# Side-chain swaps in a nanobody against a PEP-CTERM protein

The target is a PEP-CTERM sorting domain-containing protein from Cyanophyceae.

Target sequence: MNKYTSFLALAAAVGFLGAPVSANAFTLGGVINGEADFNKLGATIDVAAEGRIGDLSGAAEHEFNIHYDNENGHQIVPTEYRSFDWVNGQGEDFTLTFDDGTLTYEIGGKTLEYSITDTLNDLFIRTTARKQDNSVVVDNLILNGQAIAENSSFTCSEGCDYWNSSQYLWLTDLEESFTLTGTTTMTWTGDPRDLKDKDNPAPHRSELAFQVKLGDVIIGEGLADELATVPEPVSMSLFSVGVVSLAMASLRRQQKG

Starting nanobody, numbered sequentially along the chain: QVKLEESGGGLVQAGGSLRLSCAASGRTDGIYVMGWFRQTPGKERELVAAISWIDSSTHYADSVKGRFTISRDNAKSTVYLQMNSLKPEDTAVYYCAARDSEFFRLYWGPGTQVTVSS

Every structure and outcome here is a computer prediction, not a laboratory measurement.

## Alanine in place of Val33, aspartate in place of Glu102, tyrosine in place of Phe103, glycine in place of Arg105

This variant scores far below the starting design, which remains the incumbent. In that design, CDR1's Val33 packs against the target's Tyr162 and Trp163, and CDR3's Phe103 against its His67 and His74; Glu102 and Arg105 only graze the target. Alanine may leave a gap beside the aromatic rings, but the variant has no reliable pose, and no swap can be singled out.

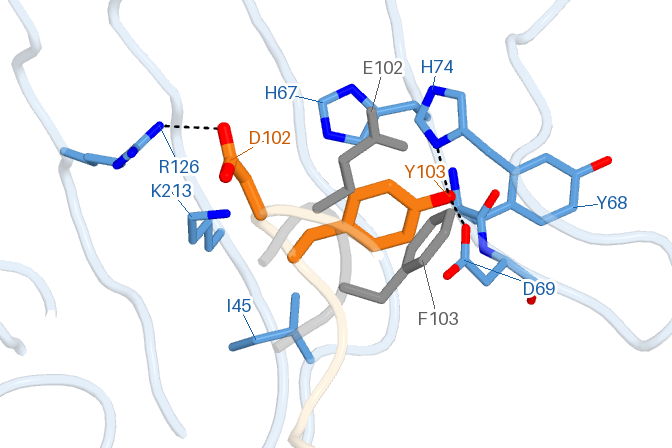
Tyr103 and Asp102 near the target's His67, His74 and Lys213, with old side chains gray, new ones orange and target residues blue. Here and below, any dashes link polar atoms that lie close in one sampled model; the text goes by what most predictions agree on, which may be fewer bonds.

## Phenylalanine in place of His59, asparagine in place of Arg99, tyrosine in place of Phe103, histidine in place of Arg105

The combination is predicted to be strongly deleterious. CDR2's His59 normally rests on the target's Ala36 and Trp163, while CDR3's Arg99 hydrogen-bonds to its Asn39. With no dependable model of the new complex, the cause stays open.

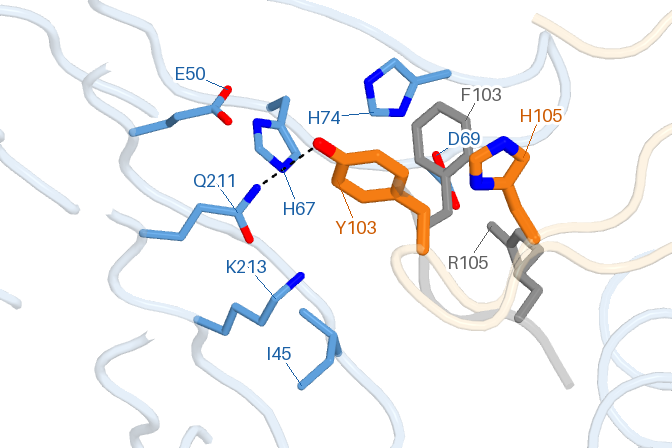
Tyr103 and His105 with the target's Ile45, His67, Asp69 and His74.

## Arginine in place of Ile54, lysine in place of Arg105

These swaps are predicted to weaken binding greatly, and no convincing pose emerges. Lysine preserves the charge at a peripheral position. The likelier culprit is at 54 in CDR2, where a long, charged chain replaces a hydrophobic contact with the target's Tyr162.

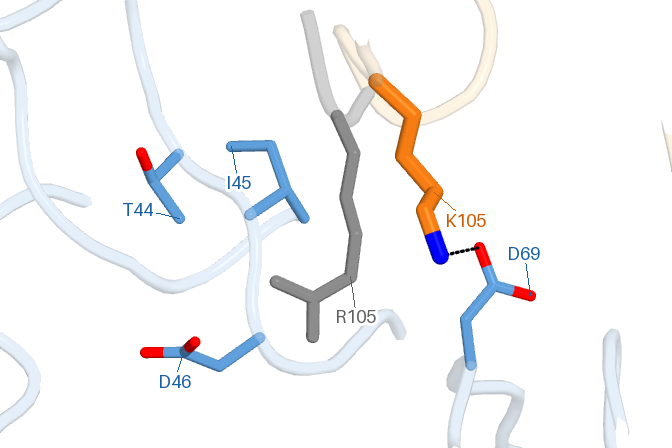
Lys105 beside the target's Thr44, Ile45 and Asp69.

## Aspartate in place of Ser57, aspartate in place of Phe104

The variant falls far below the incumbent and cannot be placed with confidence. The binder's Ser57 lies against the target's Asp161 and hydrogen-bonds to Trp163, so aspartate could bring like charges together. The binder's Phe104 packs on the target's Phe38, Ile45 and Lys213, a largely nonpolar patch where burying a carboxylate would probably be costly.

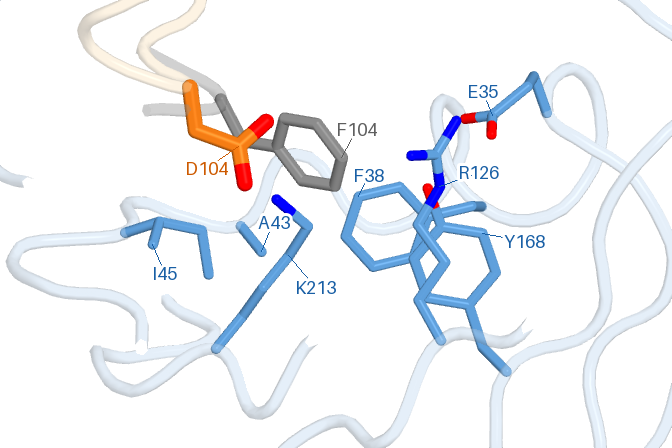
Asp104, overlaid on the earlier pose, with the target's Phe38, Ile45 and Lys213.

## Aspartate in place of Arg105

This charge reversal is predicted to be neutral, so the incumbent stays. Where arginine only brushes the target's Thr44 and Asp69, aspartate hydrogen-bonds to the backbone of its Ile45. The pose shifts, however, and the binder's framework Arg45 loses contact with the target's Leu223. Gain and loss may cancel.

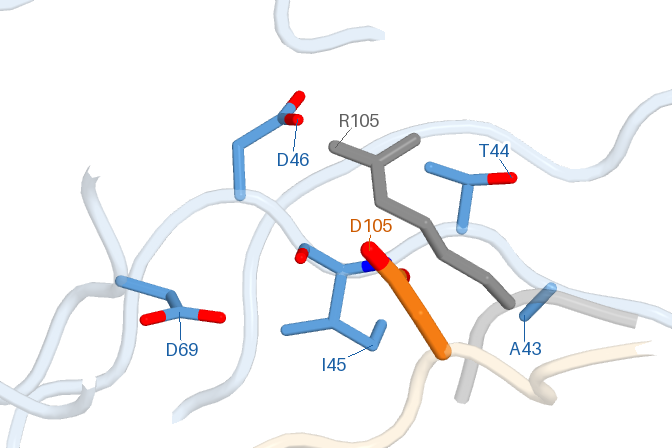
Asp105 near the target's Thr44, Ile45 and Asp69.

## Valine in place of Ala50, leucine in place of Phe103

Predicted binding weakens sharply, with no trustworthy pose. CDR2's Ala50 sits against the target's Trp163, where valine's branches may not fit. Leucine also removes the ring that meets the target's His67 and His74, so either swap could be responsible.

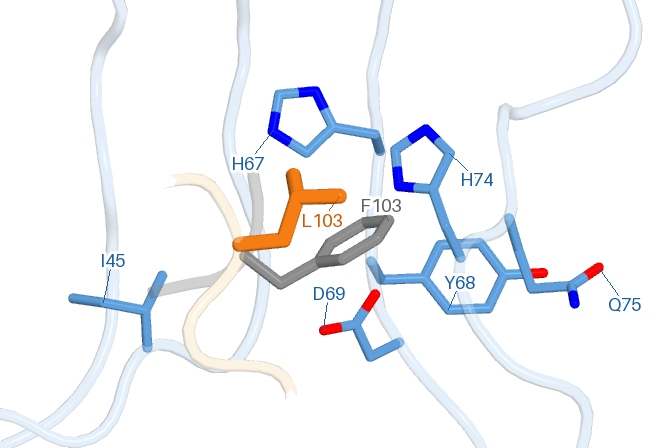
Leu103 with the target's His67, Tyr68 and His74.

## Tyrosine in place of Ser52, asparagine in place of Ser57

This pair scores far below the incumbent. Both CDR2 serines touch the target's Trp163, and Ser52 also meets Tyr162. Larger side chains plausibly crowd these rings, though the model offers no firm pose to confirm it.

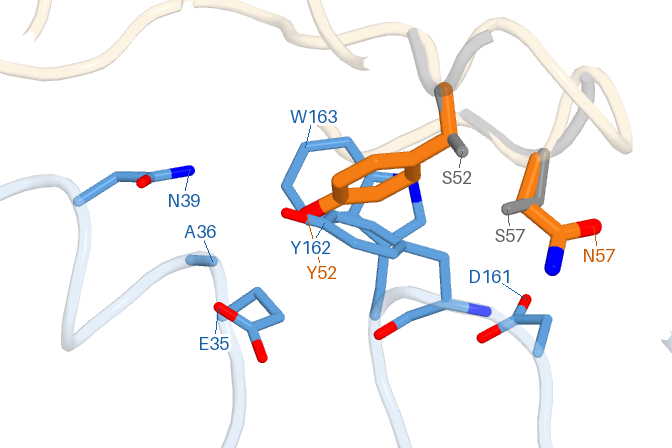
Tyr52 and Asn57, overlaid on the earlier pose, beside the target's Asp161, Tyr162 and Trp163.

## Isoleucine in place of Thr58

The variant scores level with the incumbent and is not kept. Although the pose moves, both side chains only skim the target's Trp163, suggesting that this CDR2 position contributes little.

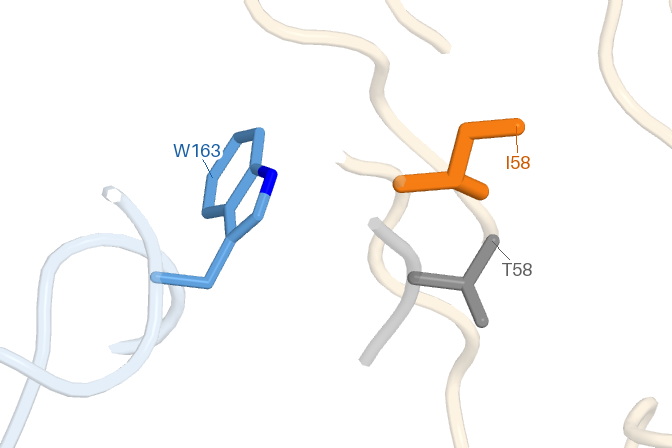
Ile58 and the target's Trp163.

## Serine in place of Asp55

This single swap is predicted to be strongly deleterious, leaving no credible pose. CDR2's Asp55 hydrogen-bonds to the backbone of the target's Tyr162. Serine is shorter and uncharged, and probably cannot maintain that anchor.

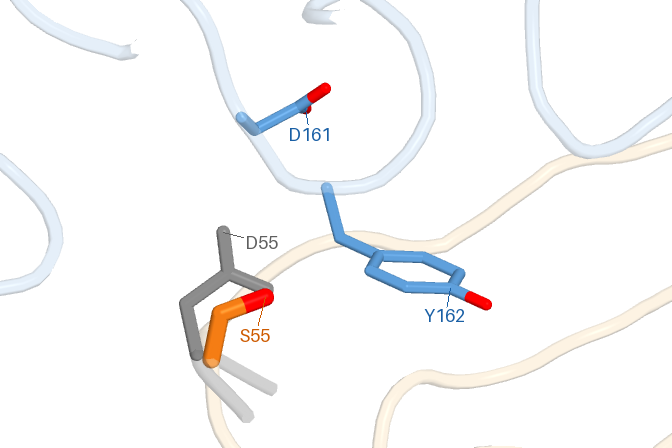
Ser55, overlaid on the earlier pose, near the target's Asp161 and Tyr162.

## Valine in place of Ser57, leucine in place of Phe104

The variant probably scores below the incumbent. Val57 keeps the backbone hydrogen bond to the target's Trp163 but lacks serine's side-chain bond. Leu104 retains the target's Ile45 while losing Phe38 and Lys213. As the pose shifts, the binder's Arg45 also leaves the target's Leu223. Any of these losses could contribute.

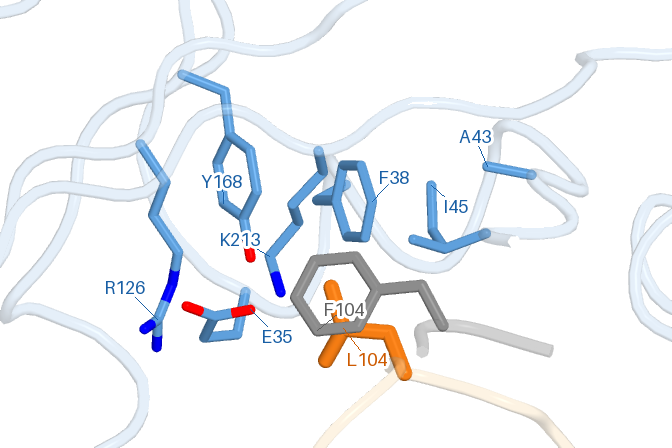
Leu104 with the target's Phe38, Ile45 and Lys213.

## Phenylalanine in place of Arg99

The swap is predicted to strengthen binding, and this variant becomes the incumbent. Phenylalanine gives up arginine's hydrogen bond to the target's Asn39 but still packs against it. The pose adjusts, and the binder's Glu102 gains a backbone hydrogen bond to the target's Lys213. A rigid ring may seat CDR3 better than a flexible, charged chain does.

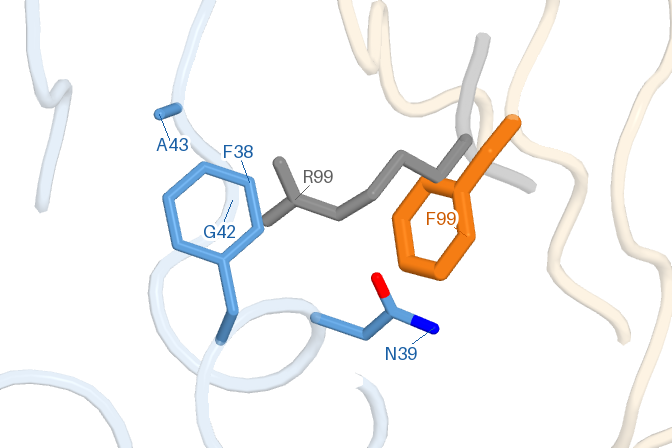
Phe99 near the target's Phe38, Asn39 and Gly42.

## Threonine in place of Arg27, leucine in place of Phe103

Against the new incumbent, this variant scores far lower. CDR1's Arg27 gives up only glancing contacts with the target's Glu71 and Gly73. Phe103 has more to lose: it now packs on the target's His67, Tyr68, Asp69 and His74, and pairs backbones with Ile45. In a shifted pose, leucine keeps only Asp69. Both Leu103 variants fare badly, suggesting that a ring matters here, although neither isolates the swap.

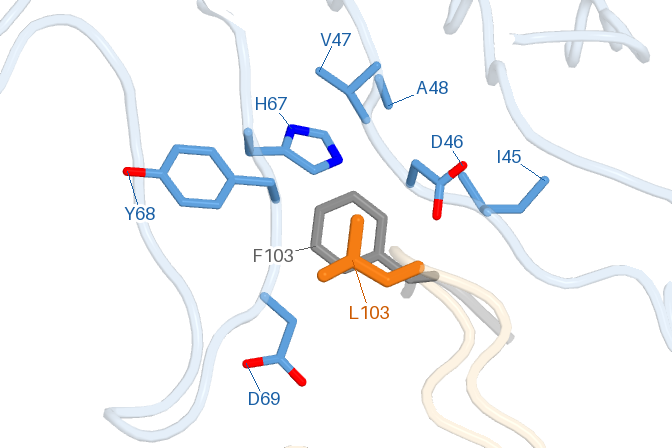
Leu103 with the target's Ile45, His67, Tyr68 and Asp69.

## Tyrosine in place of Phe103, arginine in place of Leu106

Together these are predicted to be beneficial, and both are carried forward. In the new pose, Tyr103 keeps the backbone bond to the target's Ile45 but moves from the histidines to Glu35, Phe38 and Asn39, hydrogen-bonding to Glu35 and Asn39. Arg106 preserves leucine's contact with the target's Gly42 and adds hydrogen bonds to Asn39 and the Ala43 backbone.

Elsewhere, the binder's Asp55 gains packing on the target's Tyr162, while Glu102 loses both its backbone bond to the target's Lys213 and an unfavorable approach to its Glu50. The new polar contacts plausibly explain the gain, with credit undivided. Tyr103's earlier poor showings may reflect its accompanying swaps or the different background.

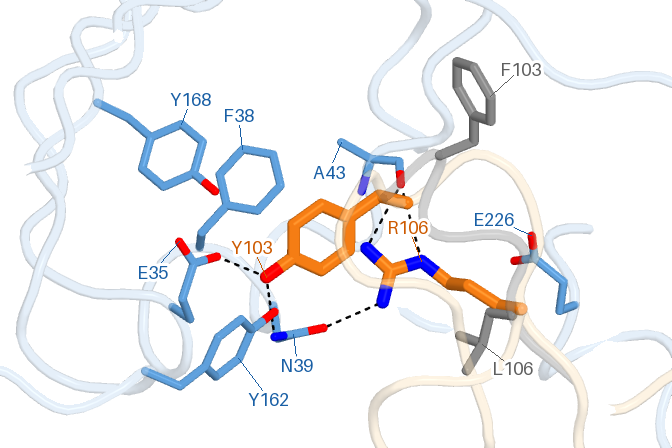
Tyr103 and Arg106 near the target's Glu35, Phe38, Asn39 and Ala43, with the old binder overlaid on the new pose.

## Aspartate in place of Tyr32, glycine in place of Ser56, phenylalanine in place of Thr58, aspartate in place of Glu102

This variant scores above the incumbent and replaces it. The swapped residues' own contacts do not explain why. Positions 32 and 56 have no stable target contact before or after, and 58 still only grazes the target's Trp163. Asp102 keeps glutamate's hydrogen bond to the target's Gln211 and salt bridge to Lys213, but loses a bond to His67. The benefit may be indirect: the pose shifts, letting the binder's Ser101 pack on the target's Tyr162 and Tyr103 hydrogen-bond to it.

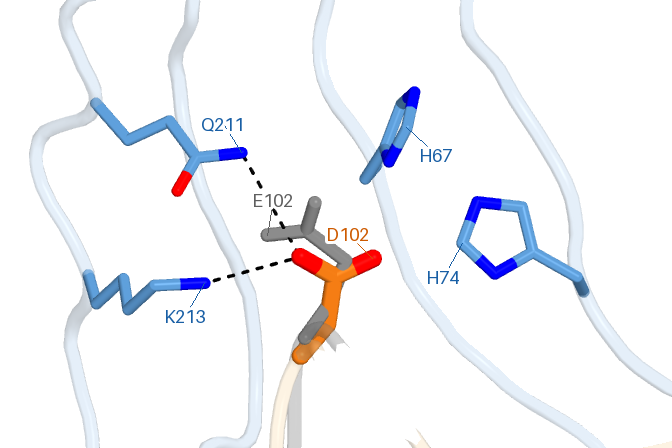
Asp102 with the target's His67, Gln211 and Lys213.

## Isoleucine in place of Val33, tyrosine in place of Ser57

These swaps are predicted to weaken binding severely and are discarded. Both enlarge residues that already touch the target's Trp163, and tyrosine replaces a serine that hydrogen-bonds there. Crowding is a reasonable guess, but there is no reliable pose to inspect.

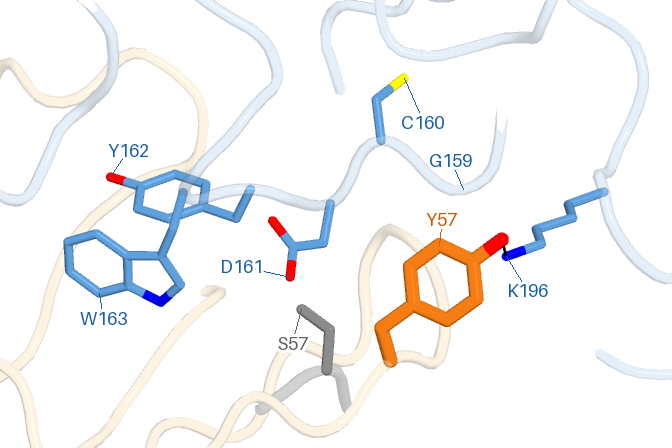
Tyr57 beside the target's Asp161, Tyr162 and Trp163.

## The final design

The best design carries Asp32, Gly56, Phe58, Phe99, Asp102, Tyr103 and Arg106. It scores far above the start, with a confidently modelled interface.

Final sequence: QVKLEESGGGLVQAGGSLRLSCAASGRTDGIDVMGWFRQTPGKERELVAAISWIDGSFHYADSVKGRFTISRDNAKSTVYLQMNSLKPEDTAVYYCAAFDSDYFRRYWGPGTQVTVSS

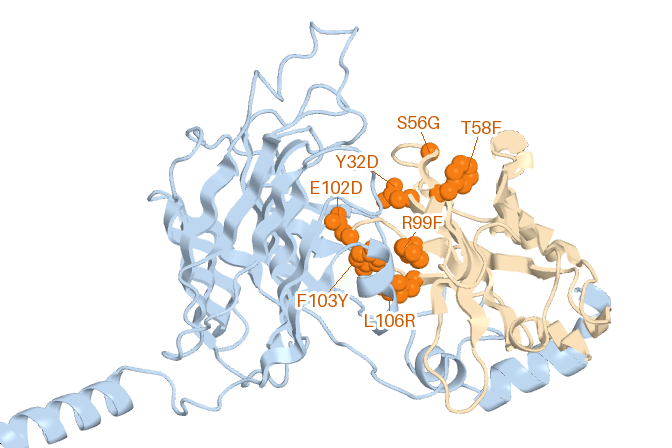
The final complex, with the target pale blue, the binder pale orange and side chains that differ from the start as orange spheres.

## What this target wants from a binder

Around the target's Tyr162 and Trp163, the predictions favor keeping the binder's compact Val33, Ala50, Ser52 and Ser57, with Ile54 and His59 for packing and Asp55 for its bond to the target backbone.

In CDR3, they favor phenylalanine at 99, tyrosine at 103 and arginine at 106, all meeting the target's Asn39, plus an acid at 102 for its Lys213. The binder's Phe104 ends up covering the target's Ile45, His67 and His74. Framework residues Gln39, Arg45, Tyr95 and Trp108 add packing on the target's Leu223.

The predictions disfavor serine at 55 and, on evidence from combined swaps, extra bulk beside the target's Trp163 or loss of the rings at 103 and 104. Binder position 58 looks tolerant, as does 105 in the starting design, although Arg105 finishes in a salt bridge with the target's Asp69.